# Nanobody mutations at the interface with a DUF3194 protein

The target is a DUF3194 domain-containing protein from a Candidatus Bathyarchaeota archaeon.

Target sequence: MIERPISSLTYGDLEKLCDIAEEAARRYIFSRVKREYVSDISISINLENRDFLNVDIEVEIELSPLCRKINAKDLAEGSVKASFEAIEKYLRKIRSAGISELTENGKLPKTGEIDE

Starting nanobody, numbered sequentially along the chain: QVQLVETGGGLVQPGGSLRLSCTASGFTFSSYSMNWVRQAPGKGLEWLSGIFRKTDYVYYADSVKGRFTISRDNAKNTLYLQMNSLQPDDTAVYFCAKSGPGGLVISGIGGLDIWGQGTQVTVSS

Co-folded model of the target and the binder:
């Protein structure tokens, strides 16, 4: 087993990843249901950053009984996917801004800018 | 008792396709994220793809994105890797591996606790 530290992520990056994931989950939920039908949302985001990055996301949603056409479990699952997609997008930005192996190997980079 | 067994490797021509399977036993398969890793001759381990435990969210290394598709069938305790547009550089031993508790390992291989024996894929030009 090969272990390497993930030295590029700061405490600020981890905090921003949590914020990004939570915001993405909430945006997904409220794009599909009105606020008045949502009784509760519980979002748990766990990041372990050592020589690897482990991401675990749990979302639980309580909907009003009046909201009969939307399955809360399916809504929660979709929100988790939205959170992961947002995390992936942010990590891709950090990687592009930090180091470009392609540039050093003679390839022309297509660099994105970090947008805070 | 905990075991991962890969099958489906073999010899294929460049541009060809293969589908790998990984059958799991001895743990609650649906409770863990699962991964594919490969080792080319004389090279180190390269993480390829992971699939999250609940939502089937998937993540790919750039080297295989668009060509490989990870999937799982929790009823059959089986992980799959569909490999298309294979090239000689894809020649390797392919391993399935279980993440430790909780999450999806996005970078590195240090968080993978149970490994299969591997299956050989050879792409001959």
């Amino acid at each position: 087993m090969i272990e390497r530290p993930i030295s590029s992520l700061t405490y600020g990056d981890l905090e921003k990843l949590c914020d990004i994931a939570e915001e993405a989950a909430r945006r997904y939920i409220f794009s599909r249901v009105k606020r008045e039908y949502v009784s509760d949302i519980s979002i748990s985001i766990n990041l372990e950053n050592r020589d690897f990055l482990n991401v675990d996301i749990e979302v639980e949603i309580e909907l009003s009984p009046l909201c009969r056409k939307i399955n809360a479990k399916d809504l929660a699952e979709g929100s988790v996917k939205a959170s992961f997609e947002a995390i992936e997008k942010y990590l891709r930005k950090i990687r592009s801004a930090g180091i470009s192996e392609l540039t050093e190997n003679g390839k022309l980079p297509k660099t994105g800018e970090i947008d805070e | 008792q905990v075991q991962l067994v890969e099958t489906g490797g073999g010899l294929v021509q460049p541009g060809g396709s293969l589908r790998l399977s990984c059958t799991a036993s001895g743990f609650t398969f649906s409770s863990y994220s699962m991964n594919w890793v490969r080792q080319a001759p004389g090279k180190g381990l390269e993480w390829l793809s992971g699939i999250f435990r609940k939502t089937d969210y998937v993540y790919y290394a750039d080297s295989v994105k668009g060509r490989f598709t990870i999937s799982r069938d929790n009823a059959k305790n089986t992980l799959y890797l569909q490999m298309n547009s294979l090239q000689p550089d894809d020649t390797a031993v392919y391993f399935c591996a279980k993440s430790g508790p909780g999450g999806l390992v996005i970078s590195g291989i240090g968080g993978l606790d149970i490994w299969g024996q591997g299956t050989q894929v050879t792409v001959s030009s």

All structures and effects described here come from computation, not from laboratory measurement.

## CDR3 beside the target's strand and loop

Nanobody Gly111, in CDR3, only grazes Phe52 in a target loop. What does Gly111→Trp do by placing a large aromatic side chain there?

It is predicted to diminish binding sharply, so the starting design remains the baseline for comparison. The mutant cannot be placed reliably on the target. Tryptophan may be too bulky here, or CDR3 may need glycine's flexibility.

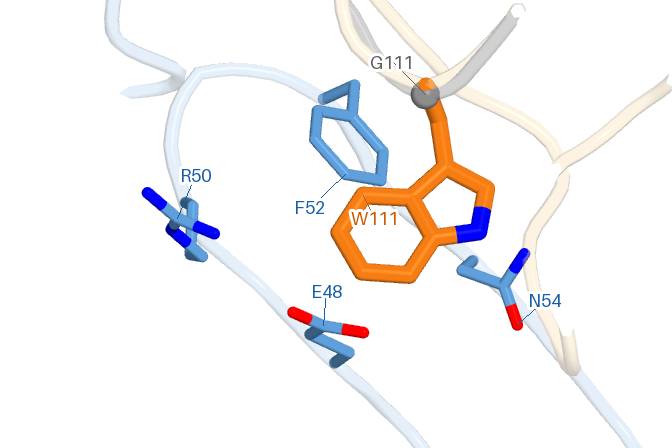
Gly111→Trp overlaid on the baseline pose, with the old residue in gray, the new in orange, and target Glu48, Arg50, Phe52 and Asn54 in blue. Throughout, dashed lines are the polar contacts of just the one model drawn; the text goes by what most predictions agree on, which may be fewer bonds.

Nanobody Leu104, also in CDR3, forms a backbone-to-backbone hydrogen bond with Val55 in a target strand and rests against Phe84 in a target helix. How does Leu104→Tyr fare?

Predicted binding is greatly diminished, and no dependable bound arrangement emerges. Tyrosine brings both a ring and a hydroxyl into a nonpolar contact, and this mutant alone cannot separate their effects.

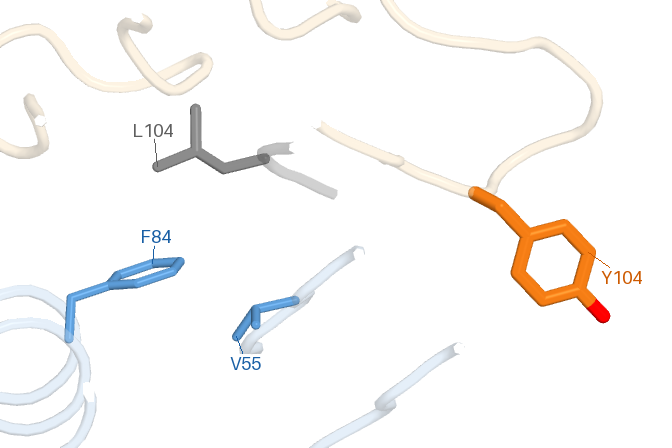
Leu104→Tyr overlaid on the baseline pose, beside target Val55 and Phe84.

Farther along CDR3, Ser107 lies against target Ile6. What happens when Ser107→Gly removes its side chain?

The mutation is predicted to boost binding greatly, and this mutant becomes the baseline. Gly107 only brushes target Ile6 and Asp51, and nanobody Ile106 loses its packing against target Val55, so the contacts do not explain the gain. Glycine may allow a backbone turn that is less comfortable for serine.

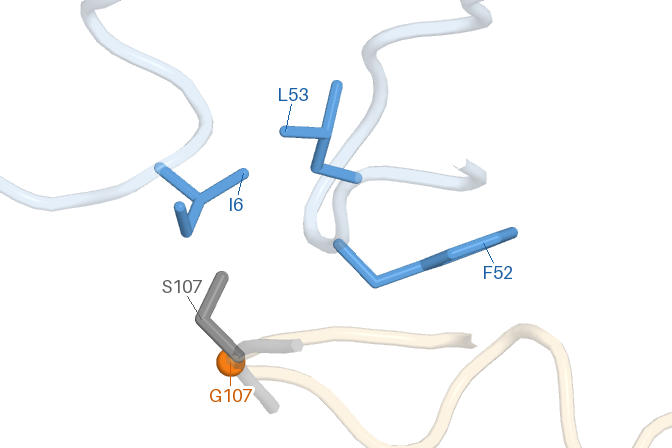
Ser107→Gly with target Ile6, Phe52 and Leu53.

## CDR2 along the target helix

Thr55 of CDR2 nestles against Glu77, Val80 and Lys81 on the target helix. What comes of Thr55→Leu, which offers a longer, wholly nonpolar side chain?

Binding is predicted to diminish. Leu55 makes no consistent contact with the target, and the backbone of nanobody Tyr60 loses a hydrogen bond to target Arg92. Compact, partly polar threonine probably fits better on this patch, where charged residues flank a valine.

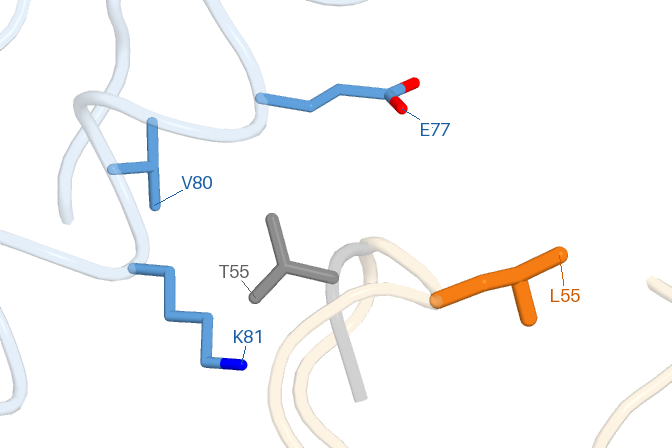
Thr55→Leu with target Glu77, Val80 and Lys81.

Nearby in CDR2, Tyr57 lies against target Phe84 and Glu85, with hydrogen bonds to Glu88 and the Phe84 backbone. How does the interface respond to Tyr57→Gly?

The prediction is for severely diminished binding, with no well-defined complex. Glycine supplies neither a ring to cover the helix nor a hydroxyl to bond with it. Both losses plausibly matter, as might a looser CDR2.

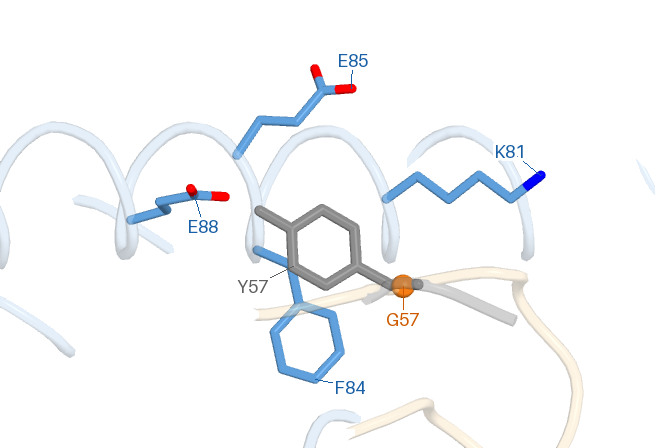
Tyr57→Gly overlaid on the baseline pose, near target Lys81, Phe84, Glu85 and Glu88.

## The CDR3 backbone and its side chains

The backbone of nanobody Gly103 forms a hydrogen bond to Asn54 in the target strand. What is the effect of adding a polar side chain through Gly103→Gln?

This mutation is predicted to diminish binding markedly, and the nanobody's position becomes uncertain. Although glutamine can form hydrogen bonds of its own, the close approach to the strand may leave no room for it.

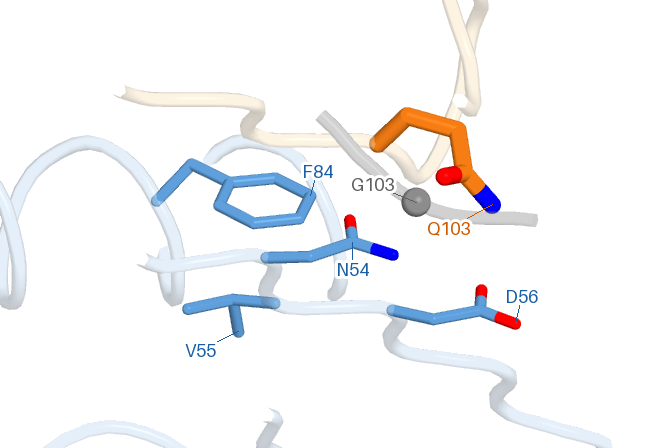
Gly103→Gln with target Asn54, Val55, Asp56 and Phe84.

Nanobody Ile106 is hydrogen-bonded to target Leu53, backbone to backbone. Does it matter that Ile106→Val shortens the side chain by one carbon?

It does, as predicted binding diminishes. Val106 keeps the backbone bond, but nanobody Thr55 loses contact with target Lys81, and nanobody Tyr60 loses its bond to target Arg92. These distant changes suggest that the smaller side chain alters how the whole nanobody sits.

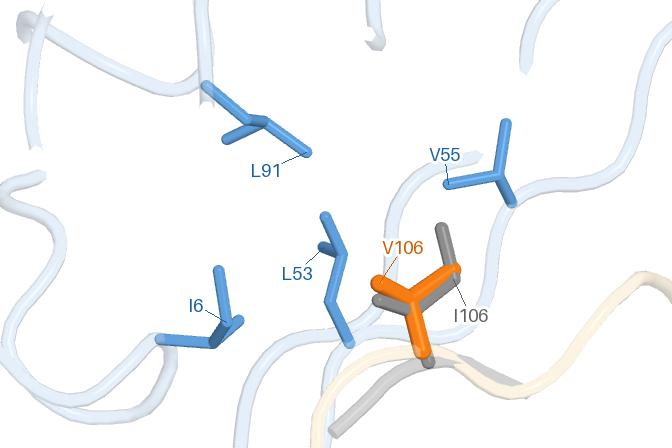
Ile106→Val with target Ile6, Leu53, Val55 and Leu91.

What about Ile106→Phe, which enlarges the same nanobody residue beside its backbone bond to target Leu53?

Here binding is predicted to diminish steeply, and no trustworthy placement is found. A rigid ring may push the paired backbones apart. With valine also falling short, the position seems sensitive to size and shape as well as hydrophobicity.

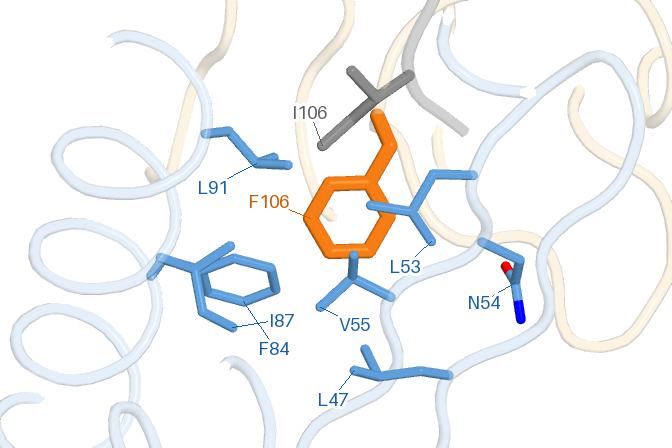
Ile106→Phe overlaid on the baseline pose, among target residues including Leu53, Val55, Ile87 and Leu91.

Back at nanobody Gly103, whose backbone bonds to target Asn54, how does the nonpolar mutation Gly103→Leu compare with the baseline?

It greatly diminishes predicted binding and leaves the complex unresolved. Since polar glutamine and nonpolar leucine fare alike, the likely problem is their bulk or the loss of a backbone shape that glycine adopts easily.

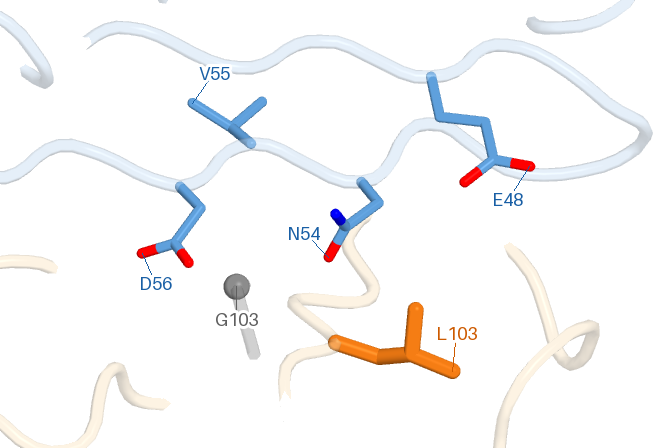
Gly103→Leu overlaid on the baseline pose, near target Glu48, Asn54, Val55 and Asp56.

Gly108 of CDR3 makes only glancing contact with Asp51 and Phe52 in the target loop. What does the longer reach of Gly108→Gln bring?

Diminished binding is the prediction. Gln108 does lie against target Phe52 and bond to the Leu53 backbone, while nanobody Pro101 and Ile106 gain contacts with target Phe52 and Val55, respectively. However, nanobody Thr55 parts from target Lys81, and nanobody Tyr60 from target Arg92. The local gains may come at the expense of the fit along the helix.

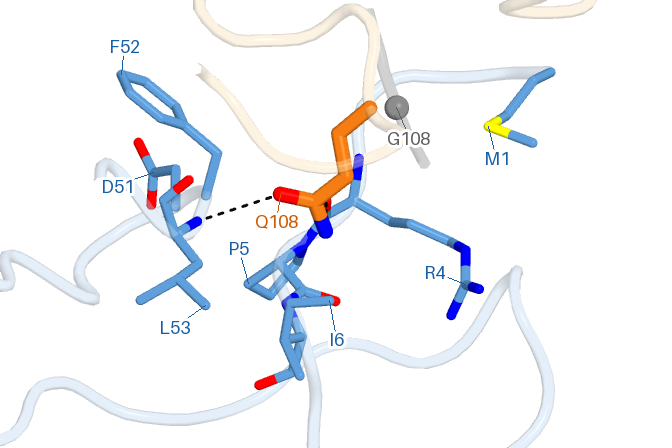
Gly108→Gln with the baseline overlaid on the mutant's pose, near target Ile6, Asp51, Phe52 and Leu53.

Gly108→Asn puts a shorter amide at that same light contact with target Asp51 and Phe52. Which way does this nanobody mutant go?

It too is predicted to diminish binding. Asn108 gains a hydrogen bond to the backbone of target Asp51, so the contacts offer no clear cause. The two amide mutants together suggest that glycine's freedom to bend is worth more here than an added bond.

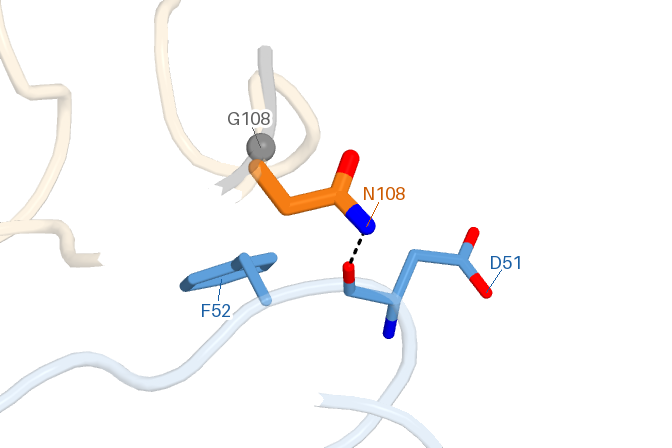
Gly108→Asn with target Asp51 and Phe52.

Nanobody Leu104 pairs with the backbone of target Val55 and leans on target Phe84. What changes when Leu104→Phe gives it a plain aromatic ring?

Predicted binding is essentially unchanged, and the baseline keeps leucine. Phe104 preserves both contacts. Nanobody Ile106 gains packing against target Leu53, while nanobody Pro101 and Gly103 lose their contacts with target Asn54. A ring thus seems acceptable, which casts suspicion on tyrosine's hydroxyl, although that earlier mutant still carried Ser107.

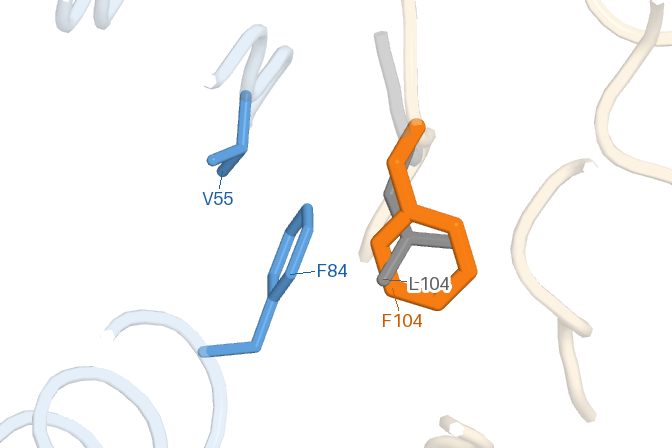
Leu104→Phe with target Val55 and Phe84.

And if Leu104→Ser makes this nanobody residue small and polar where it meets target Val55 and Phe84?

Binding is predicted to diminish drastically, with no settled position for the nanobody. Serine could in principle make the same backbone bond, so the likely deficit is the nonpolar bulk that covers target Phe84.

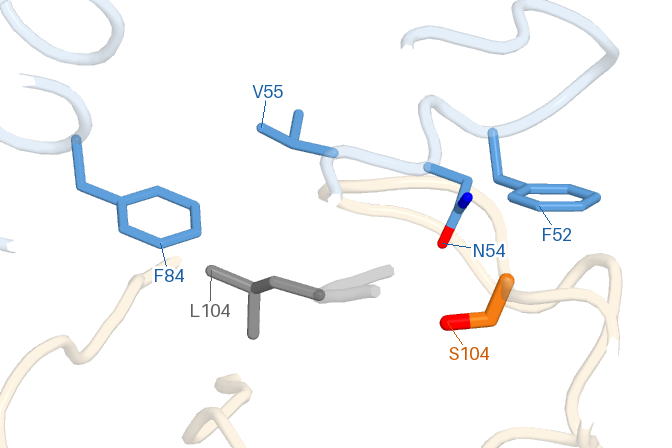
Leu104→Ser overlaid on the baseline pose, near target Phe52, Asn54, Val55 and Phe84.

## Around target Phe84 and Phe52

The nanobody has a Phe52 of its own, in CDR2, which presses against target Val80 and Phe84. What follows when Phe52→Ile exchanges its ring for a branched hydrophobic group?

The exchange is predicted to diminish binding substantially. Ile52 still touches target Phe84 but no longer reaches Val80. Nanobody Tyr57 gains contact with target Lys81, while framework Lys65 loses its salt bridge to target Glu88. Spanning both helix residues probably takes the length and flat face of a ring.

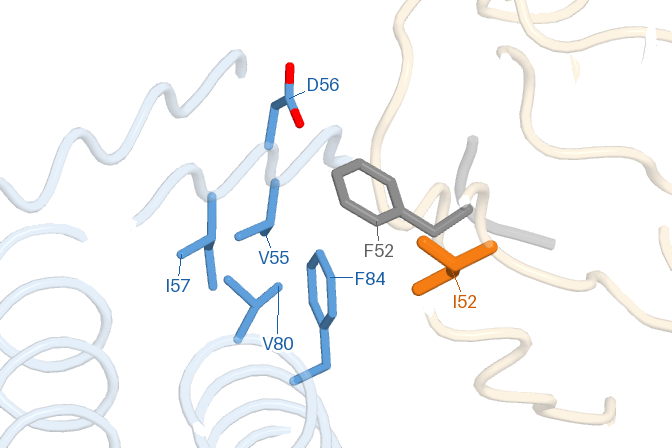
Nanobody Phe52→Ile with target Val55, Asp56, Ile57, Val80 and Phe84.

With Gly107 now in the baseline, nanobody Leu104 still contacts target Val55 and Phe84. How does Leu104→Tyr behave in this setting?

Once again predicted binding is greatly diminished, and the complex cannot be modelled with confidence. Phenylalanine is tolerated on this same baseline, so the hydroxyl is the distinguishing feature. It may be buried without a hydrogen-bond partner, or it may make the side chain too long.

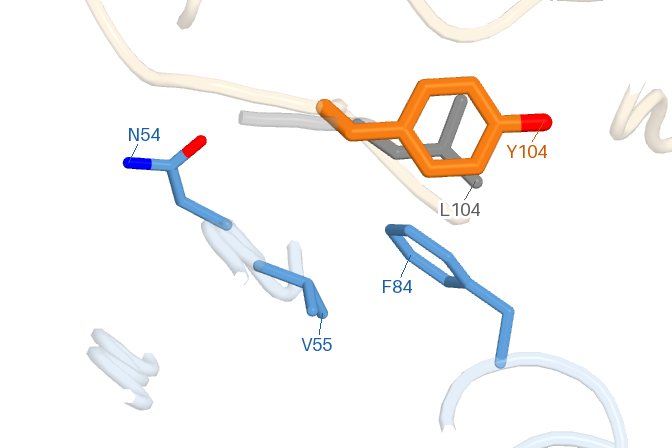
Leu104→Tyr with target Asn54, Val55 and Phe84.

Val105 of CDR3 sits against target Phe52, between the nanobody residues that pair with the target strand. What does an extra carbon do in Val105→Leu?

It is predicted to diminish binding heavily, leaving no convincing bound structure. Valine branches next to the backbone and favors an extended strand, so leucine may support that shape less well or crowd the target's ring.

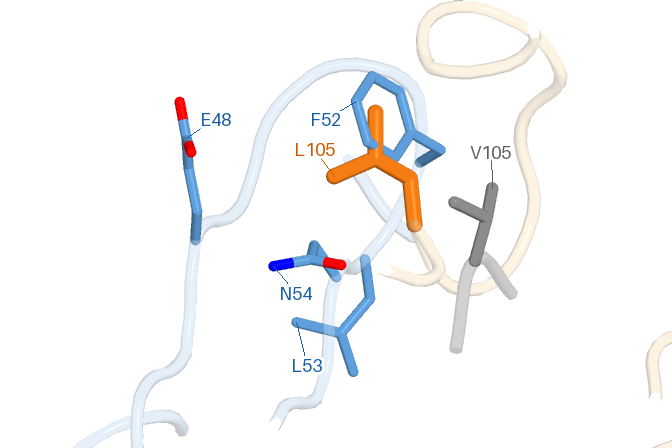
Val105→Leu overlaid on the baseline pose, near target Glu48, Phe52, Leu53 and Asn54.

Nanobody Gly111 still just skims target Phe52. How does Gly111→Tyr, with its ring and hydroxyl, affect the baseline?

Predicted binding diminishes. Tyr111 lies against target Glu48, Arg50 and Phe52 and bonds to the backbones of the latter two, but nanobody Thr55 loses contact with target Lys81. As may be true of tryptophan, making room for a large side chain here could disturb the fit elsewhere.

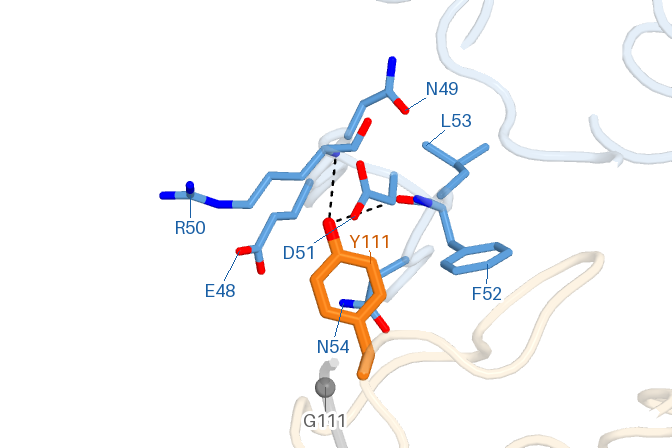
Gly111→Tyr with target residues including Glu48, Arg50 and Phe52.

In CDR2, nanobody Phe52 spans target Val80 and Phe84. What happens when Phe52→Tyr adds a hydroxyl to its ring?

This is predicted to boost binding, and the mutant becomes the baseline. Tyr52 keeps both helix contacts, lies against target Asp56, and forms hydrogen bonds with Asp56 and the backbone of target Ile57. Nanobody Lys54 gains packing against target Glu58, while nanobody Pro101 loses contact with target Asn54. The likely advantage is that the hydroxyl finds partners on the strand while the ring stays against the helix.

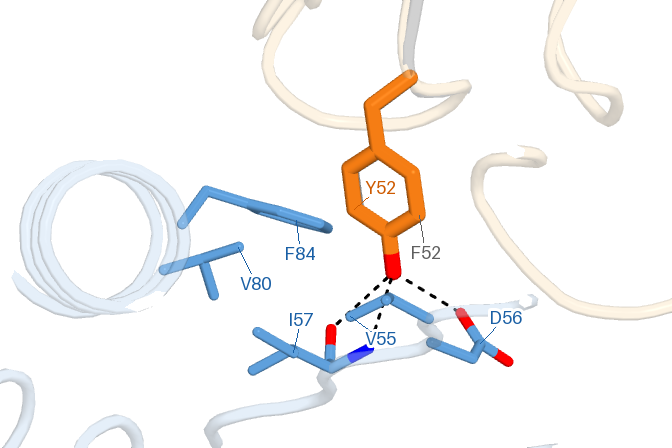
Nanobody Phe52→Tyr with target Val55, Asp56, Ile57, Val80 and Phe84.

## The whole interface

The best design overall carries Ser107→Gly and Phe52→Tyr. Together they are predicted to boost binding greatly over the start, with moderate confidence in the modelled interface.

Final nanobody: QVQLVETGGGLVQPGGSLRLSCTASGFTFSSYSMNWVRQAPGKGLEWLSGIYRKTDYVYYADSVKGRFTISRDNAKNTLYLQMNSLQPDDTAVYFCAKSGPGGLVIGGIGGLDIWGQGTQVTVSS

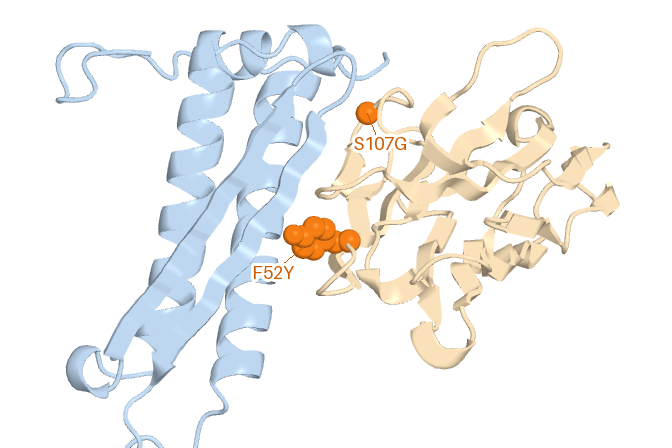
The final complex, with the target in pale blue, the nanobody in pale orange, and the mutations Phe52→Tyr and Ser107→Gly marked by orange spheres.

The predictions favor a binder that holds the target's strand and helix together. On the strand, the backbones of nanobody Gly103, Leu104 and Ile106 bond to target Asn54, Val55 and Leu53, respectively. The preferred CDR3 side chains are nonpolar and closely sized: leucine or phenylalanine at 104, valine at 105 and isoleucine at 106. Glycine is favored over every alternative tried at 103, 107, 108 and 111.

Along the helix, the predictions favor a compact threonine at nanobody position 55, tyrosine at 57 and an aromatic ring at 52, preferably tyrosine, whose hydroxyl also reaches the strand. Modelled salt bridges surround these contacts: nanobody Arg53 with target Asp56 and Glu58, nanobody Lys54 with target Glu58, and framework Asp62 and Lys65 with target Arg92 and Glu88, respectively. No mutant tests those charges directly.

The changes to avoid, by these predictions, are a polar side chain at nanobody position 104, resizing 105 or 106, leucine at 55, and removing the ring at 52 or 57. The same goes for filling the CDR3 glycine positions, where even side chains that make new hydrogen bonds are predicted to diminish binding.